Biochemist: How does a binder grip a site where greasy helical surfaces lie among charged side chains and exposed backbone? The target is an SseB family protein from Eubacteriales.

Target sequence: MKMKEDENRRLNQALEDAVQGLQKAPTQEQLAHTLTVVRRVMQAGGQWIAAVETTPGASAALRPKIVQTADGGRWWYAFTSFDEQMKSPDAVKSTFWADINSLFDAALAAEEIQGIILNPWHCTLQLDKTLIRIIKP

Starting 70-residue minibinder: SDNLLERYHLLRKAAARARRLLARGEEPPPDDLEAYLFLDALKPGVERMMSLRIVDADGKVIPNHGWSNQ

Modelled complex:
Amino acid sequence: MKMKEDENRRLNQALEDAVQGLQKAPTQEQLAHTLTVVRRVMQAGGQWIAAVETTPGASAALRPKIVQTADGGRWWYAFTSFDEQMKSPDAVKSTFWADINSLFDAALAAEEIQGIILNPWHCTLQLDKTLIRIIKP
Amino acid sequence: SDNLLERYHLLRKAAARARRLLARGEEPPPDDLEAYLFLDALKPGVERMMSLRIVDADGKVIPNHGWSNQ
């Protein structure tokens, strides 16, 4: 448990550092590097905090929450840390740690979204399905 | 290996060949087409992130504090 938490934090810190580099130099090279870091975090068993909502009724299934972009796009969203989650303008009431590989598999199967926005309020990486397919080997 | 930056650098010439053929309406060889599709995903990905605007339930843009376009 503690070794997993320490490793997960270290992995996500490396990803946040890569995203910050991309934000300062938004080039194809920096994106390719950042996607490499995402792949390595995913392959190491890294997790993100997925925002979900509970569905009223008989179903116990958790549905990922959707944010909308100004162009009309619909996206799941996730956070690398509670600090990033706490930057949300509204309280995110339901979350769980999701394995990144599982989250990507679910996102690729979900027809209603274009992809996943990681850290939507600060250290943001927008991963459409094309980029998710590139990350997955 | 699993290094996408290394792949980006290795595939640039193949992608350029494919892009030229596609611009003429011609189908590139499969390997060149794959290289083009890989690189074709990166540029619009960067551009989309730079223009990213997330809206709340009322349609109001929510500030993002990390990207230089904010």

Structural biologist: It must cover nonpolar surface while giving buried polar groups partners. All structures and binding effects here are model predictions, so experiments might show otherwise.

Biochemist: What happens with binder mutations Asn3 to Asp and Asn64 to Asp?

Structural biologist: Both sit in loops: Asn3 grazes target Arg40, and Asn64 hydrogen-bonds to target Pro120's backbone. Predicted binding is about unchanged, so neither is kept. Asp3 forms a salt bridge with Arg40, while Asp64, lacking an amide donor, loses its bond. The effects may cancel.

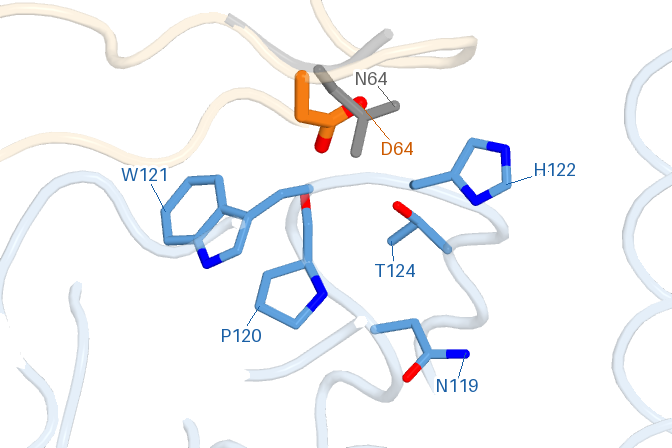
Asn64 to Asp, with the old side chain gray, the new one orange, and target residues including Pro120 and Trp121 blue. Dashes in these pictures mark polar contacts in a single prediction; the text goes by what most predictions agree on, which may be fewer bonds.

Biochemist: And Leu52 to Asn with Val55 to Asn?

Structural biologist: In the binder's long loop, Leu52 touches target Thr69 and Ile117, and Val55 lies along target Gln68 through Ala70. The modelled interaction holds steady. Both side chains lose their packing, but Asn55 retains a backbone hydrogen bond with Gln68, which may matter more.

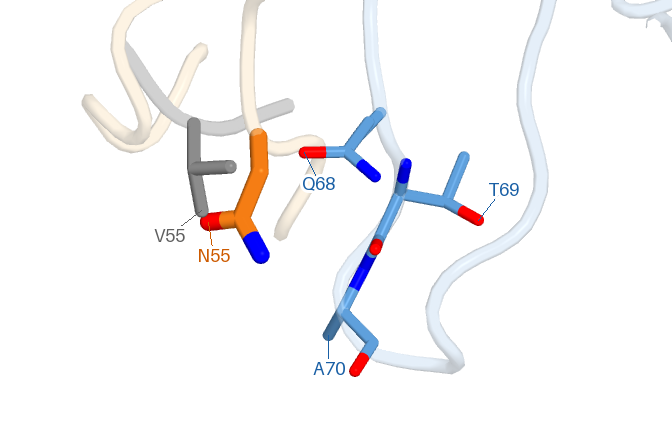
Val55 to Asn beside target Gln68, Thr69 and Ala70.

Biochemist: What about Gly45 to Met with Val55 to Ser?

Structural biologist: Gly45, in the second helix, skims target Leu31, while Val55 covers that same target stretch. The pair is predicted to be harmless. Met45 reaches target Thr130 and Leu131, and Ser55 keeps only the backbone bond. Binder Leu4 also loses contacts, perhaps offsetting the added packing.

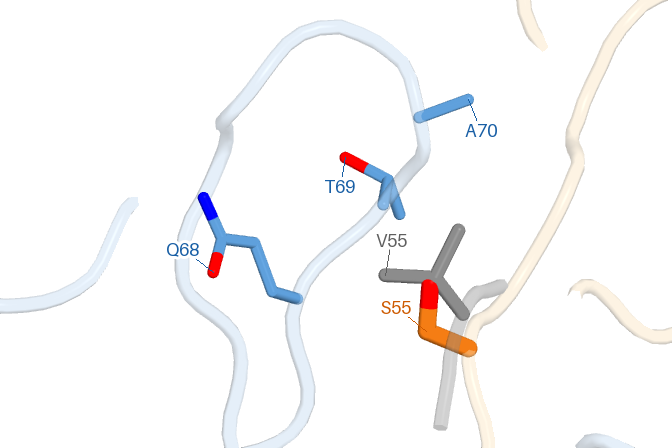
Val55 to Ser beside target Gln68, Thr69 and Ala70.

Biochemist: Suppose Leu52 to Asn comes with Ile62 to Met?

Structural biologist: Leu52 meets target Thr69 and Ile117; loop residue Ile62 rests against target Pro89 and Trp121. Predicted binding hardly moves. Asn52 now hydrogen-bonds to target Thr69, Asp71 and Gln126, while Met62 retains only Pro89. Position 52 seems tolerant, with or without those bonds.

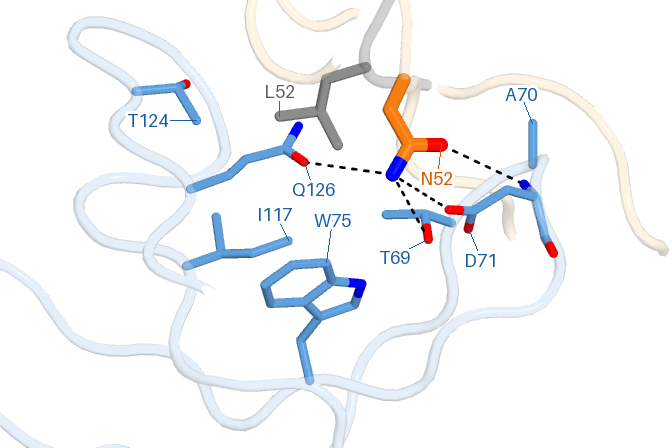
Leu52 to Asn among target Thr69, Asp71, Ile117 and Gln126.

Biochemist: How about Tyr8 to Phe and Gly66 to Asn?

Structural biologist: Tyr8, in the first helix, touches target Gln28 and hydrogen-bonds to target Glu29. Loop residue Gly66 pairs backbones with target His122. The modelled interaction stays similar. Phe8 shifts to target His33, and Asn66 bonds to target Gln23, Cys123 and Thr124. Losses elsewhere, including binder Asp2's salt bridge, may balance this.

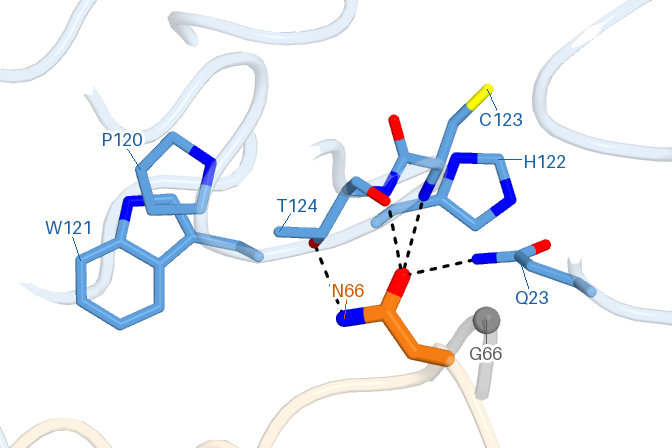
Gly66 to Asn near target Gln23, His122, Cys123 and Thr124.

Biochemist: And Leu5 to Ala with Ser68 to Asn?

Structural biologist: Helical Leu5 leans on target Glu29 and His33; Ser68, in the tail, has no stable partner. This candidate is predicted to be harmless. Neither replacement engages the target, suggesting that Leu5's packing is dispensable.

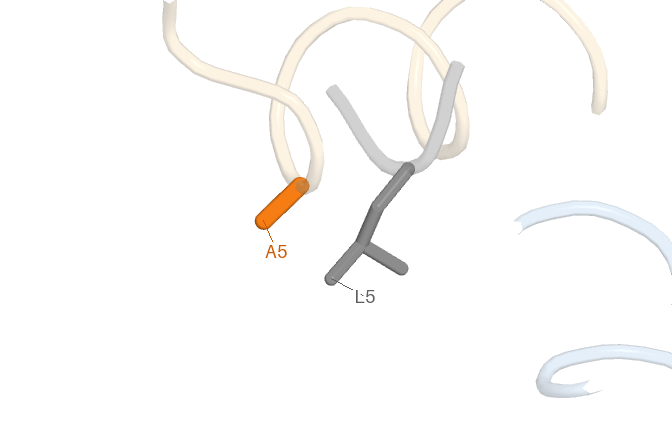
Leu5 to Ala, with the old binder overlaid on the new pose and no target residue close enough to draw.

Biochemist: What does Ile62 to Arg do alone?

Structural biologist: Ile62 contacts target Pro89 and Trp121. Predicted binding stays level. Arginine touches both too, probably using its hydrocarbon stem in place of isoleucine.

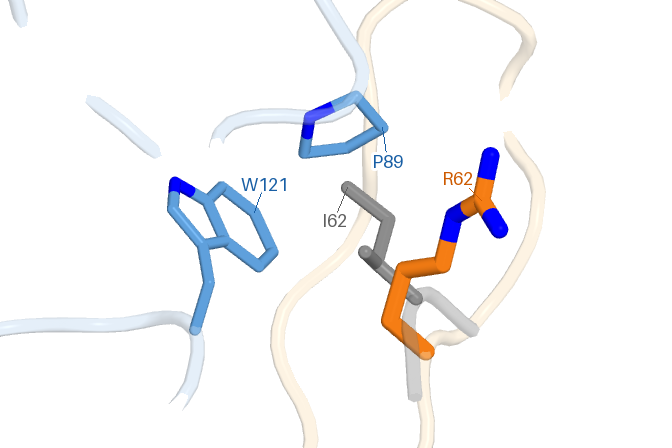
Ile62 to Arg against target Pro89 and Trp121.

Biochemist: What about His9 to Phe with Leu37 to Ile?

Structural biologist: His9, in the first helix, brushes target Glu29; Leu37, in the second, makes no lasting contact. The modelled interaction is much the same. Phe9 settles against Glu29 and Ile37 stays uninvolved, apparently adding little overall. The starting sequence remains the best design so far.

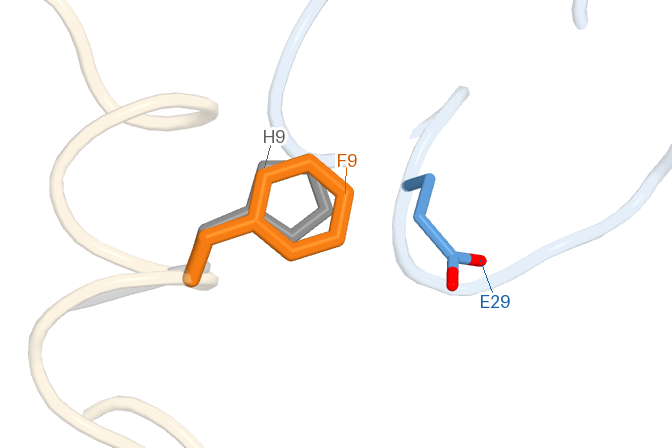
His9 to Phe beside target Glu29.

Biochemist: And His9 to Phe with Lys60 to Asn?

Structural biologist: His9 again starts at the edge of target Glu29, and loop residue Lys60 has no regular partner. This pair is predicted to strengthen binding, giving a new best design so far. Phe9 lies against Glu29, while Asn60 remains unengaged. That packing also appears in the previous candidate, so contacts don't explain the gain, and neither mutation earns sole credit.

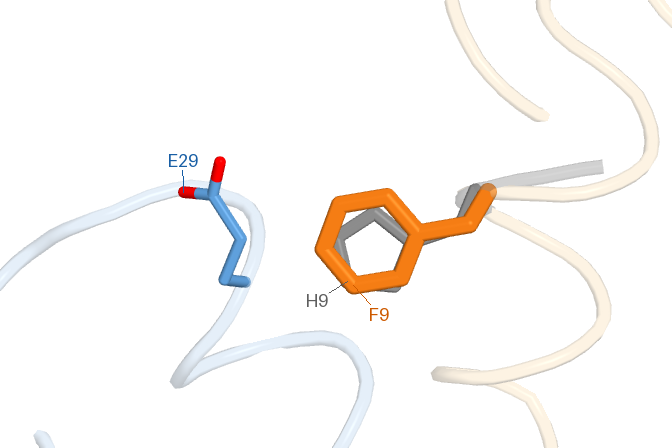
His9 to Phe with target Glu29 alongside.

Biochemist: On that background, what of His65 to Ile and Trp67 to Tyr?

Structural biologist: In the binder's tail, His65 pairs backbones with target Trp121, and Trp67 covers target Leu22, Gln23 and Pro26. The modelled interaction gets weaker, so both are dropped. Ile65 touches target His122 but loses the backbone bond. Tyr67 keeps a bond to target Thr124's backbone but no longer reaches Pro26. A smaller ring or a shifted backbone could be responsible.

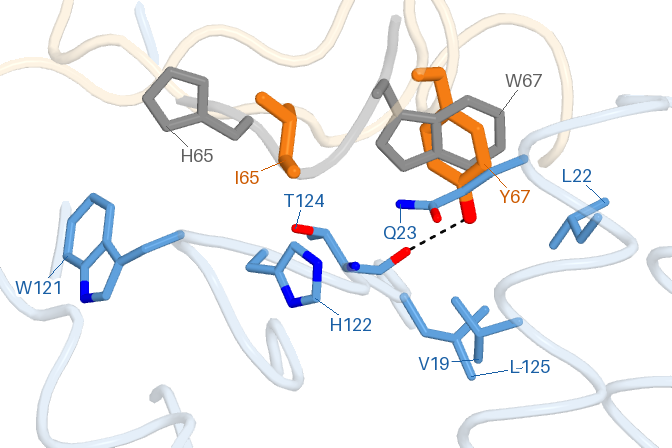
Trp67 to Tyr and His65 to Ile near target Leu22, Gln23, Trp121, His122 and Thr124.

Biochemist: What about Glu27 to Ala?

Structural biologist: Glu27 lies between the binder's helices without a steady target partner. The mutation is predicted to be harmless but isn't kept. Alanine finds no partner either, which probably explains the indifference.

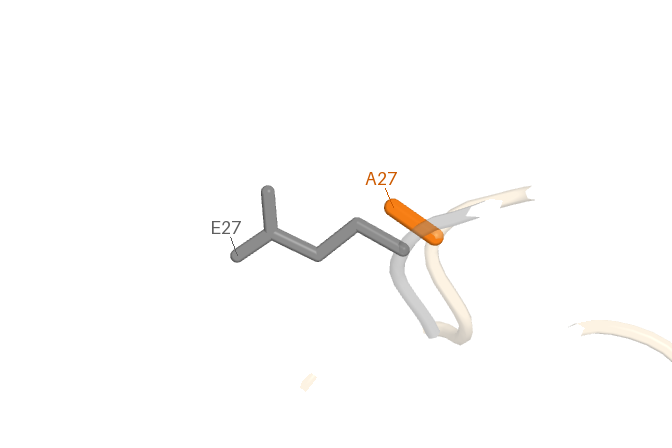
Glu27 to Ala, with no target residue near enough to show.

Biochemist: And Leu11 to Gln?

Structural biologist: Leu11, in the first helix, makes no persistent target contact. The mutation is predicted to be helpful and joins the best design so far. Gln11 makes none either, so the contacts leave this unexplained.

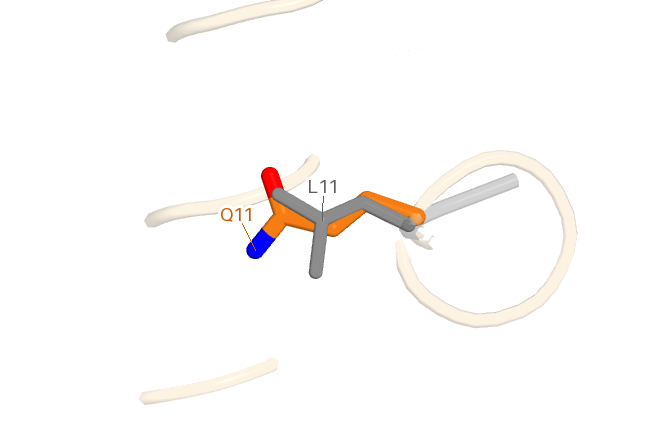
Leu11 to Gln, with no target residue within drawing range.

Biochemist: With Gln11 present, how does Glu27 to Ala fare?

Structural biologist: Glu27 still lacks a target partner, and predicted binding is again about the same, so glutamate stays. Ala27 remains unengaged; a hydrogen bond from binder Tyr8 to target Glu29 appears without evident benefit.

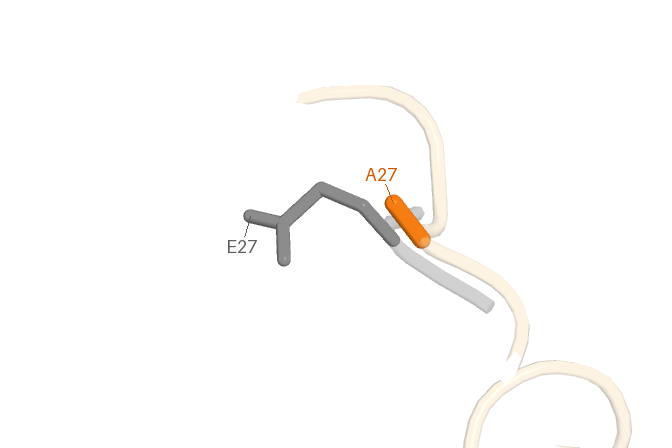
Glu27 to Ala, again with no target residue close enough to draw.

Biochemist: What about Asp2 to Glu and Ala41 to Gln?

Structural biologist: Asp2, ahead of the first helix, forms a salt bridge with target Arg40 and bonds through its backbone to target Arg39. Ala41, in the second, grazes target Thr130, Leu131 and Ile134. This candidate is predicted to weaken binding greatly and is discarded.

Glu2 loses the salt bridge, Gln41 presses against Thr130 and Ile134, and binder Asn64 and His65 lose hydrogen bonds to the target. The bulkier glutamine may displace the binder, since an earlier candidate tolerates losing that bridge, but neither mutation is isolated.

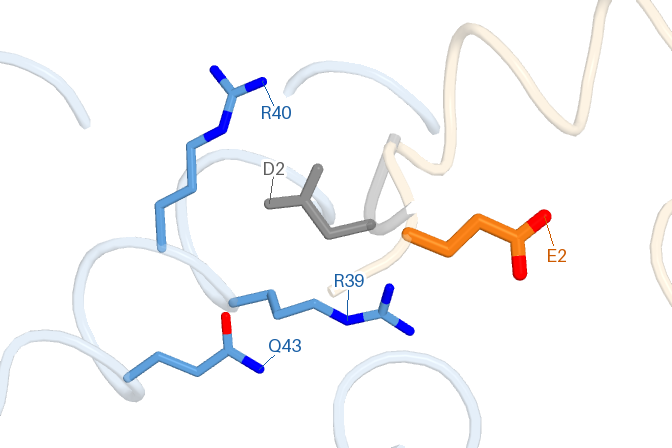
Asp2 to Glu near target Arg39, Arg40 and Gln43.

Biochemist: And Pro44 to Arg with Glu47 to Gln?

Structural biologist: Both lie in the second helix without stable target contacts. The modelled interaction gets stronger, making this the best design so far. Neither new residue engages the target, but binder Leu42 gains target Ala32, binder Met49 gains target Leu22, and binder Tyr8 bonds to target Glu29. Replacing proline might let the helix settle, though the two mutations can't be separated.

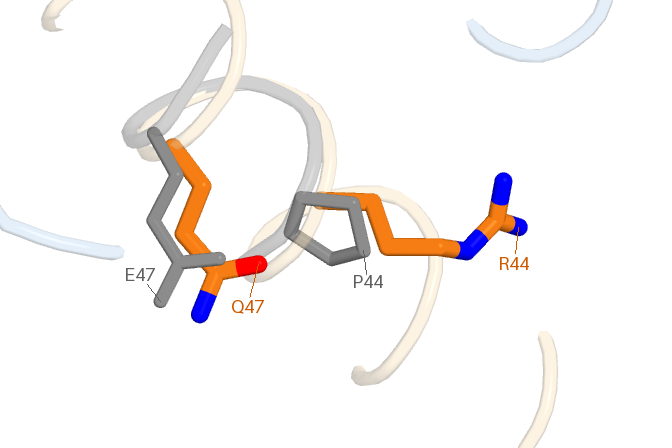
Pro44 to Arg and Glu47 to Gln, with no target residue near enough to show.

Biochemist: What happens with Tyr8 to Phe and Asn64 to Gly?

Structural biologist: Tyr8 hydrogen-bonds to target Glu29, and Asn64 to target Pro120's backbone. Predicted binding changes little, so neither is adopted. Both bonds vanish, but Phe8 still rests on target Gln28 and Glu29, and binder Gly66 pairs backbones with Pro120, possibly compensating.

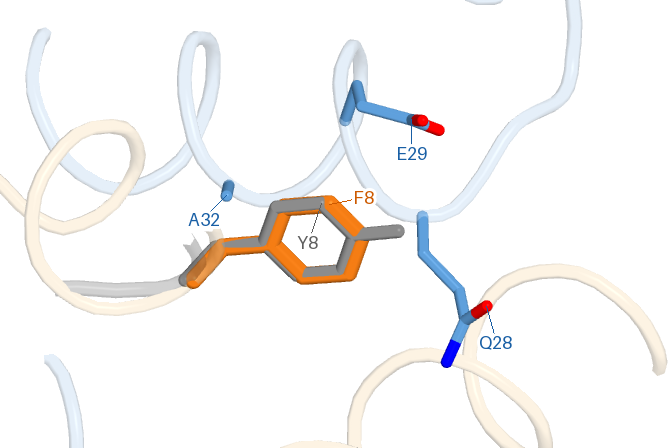
Tyr8 to Phe beside target Gln28, Glu29 and Ala32.

Biochemist: Which design is best overall?

Structural biologist: The one carrying His9 to Phe, Leu11 to Gln, Pro44 to Arg, Glu47 to Gln and Lys60 to Asn. Its modelled interaction is far stronger than the starting design's, and its interface is confidently predicted.

Final sequence: SDNLLERYFLQRKAAARARRLLARGEEPPPDDLEAYLFLDALKRGVQRMMSLRIVDADGNVIPNHGWSNQ

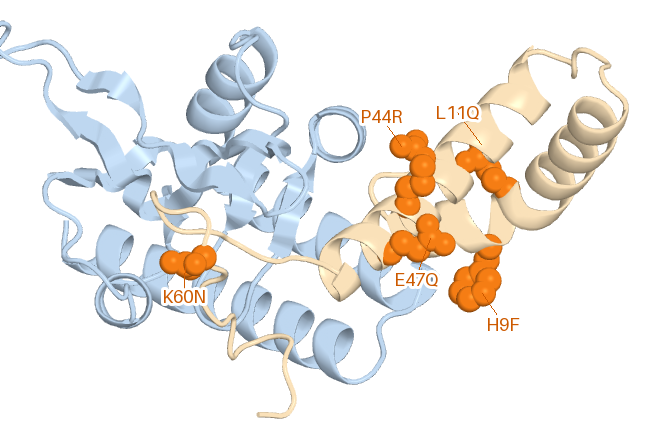
The whole final complex, with the target pale blue, the binder pale orange and side chains that differ from the start as orange spheres.

Biochemist: So what does this target want from a binder?

Structural biologist: The predictions favor nonpolar packing bordered by polar contacts. Binder Leu4, Phe38, Leu42, Val46 and Met49 cover a patch including target Leu22, Leu31, Leu35 and Ile134, while binder Ile54 meets target Ile117 and Trp121. An acid at binder position 2 and a base at 48 complement target Arg40 and Asp128. Most of these roles are inferred from contacts alone.

The binder's long loop supplies backbone hydrogen bonds at 53 and 55 and a large aromatic ring at 67. Positions 52, 55 and 62 tolerate polar replacements, and either tyrosine or phenylalanine suits 8. The predictions disfavor Glu2 with Gln41, and Ile65 with Tyr67. Extra contacts alone often bring no predicted gain, and most retained mutations lack a steady target partner, so positions outside the interface deserve attention too.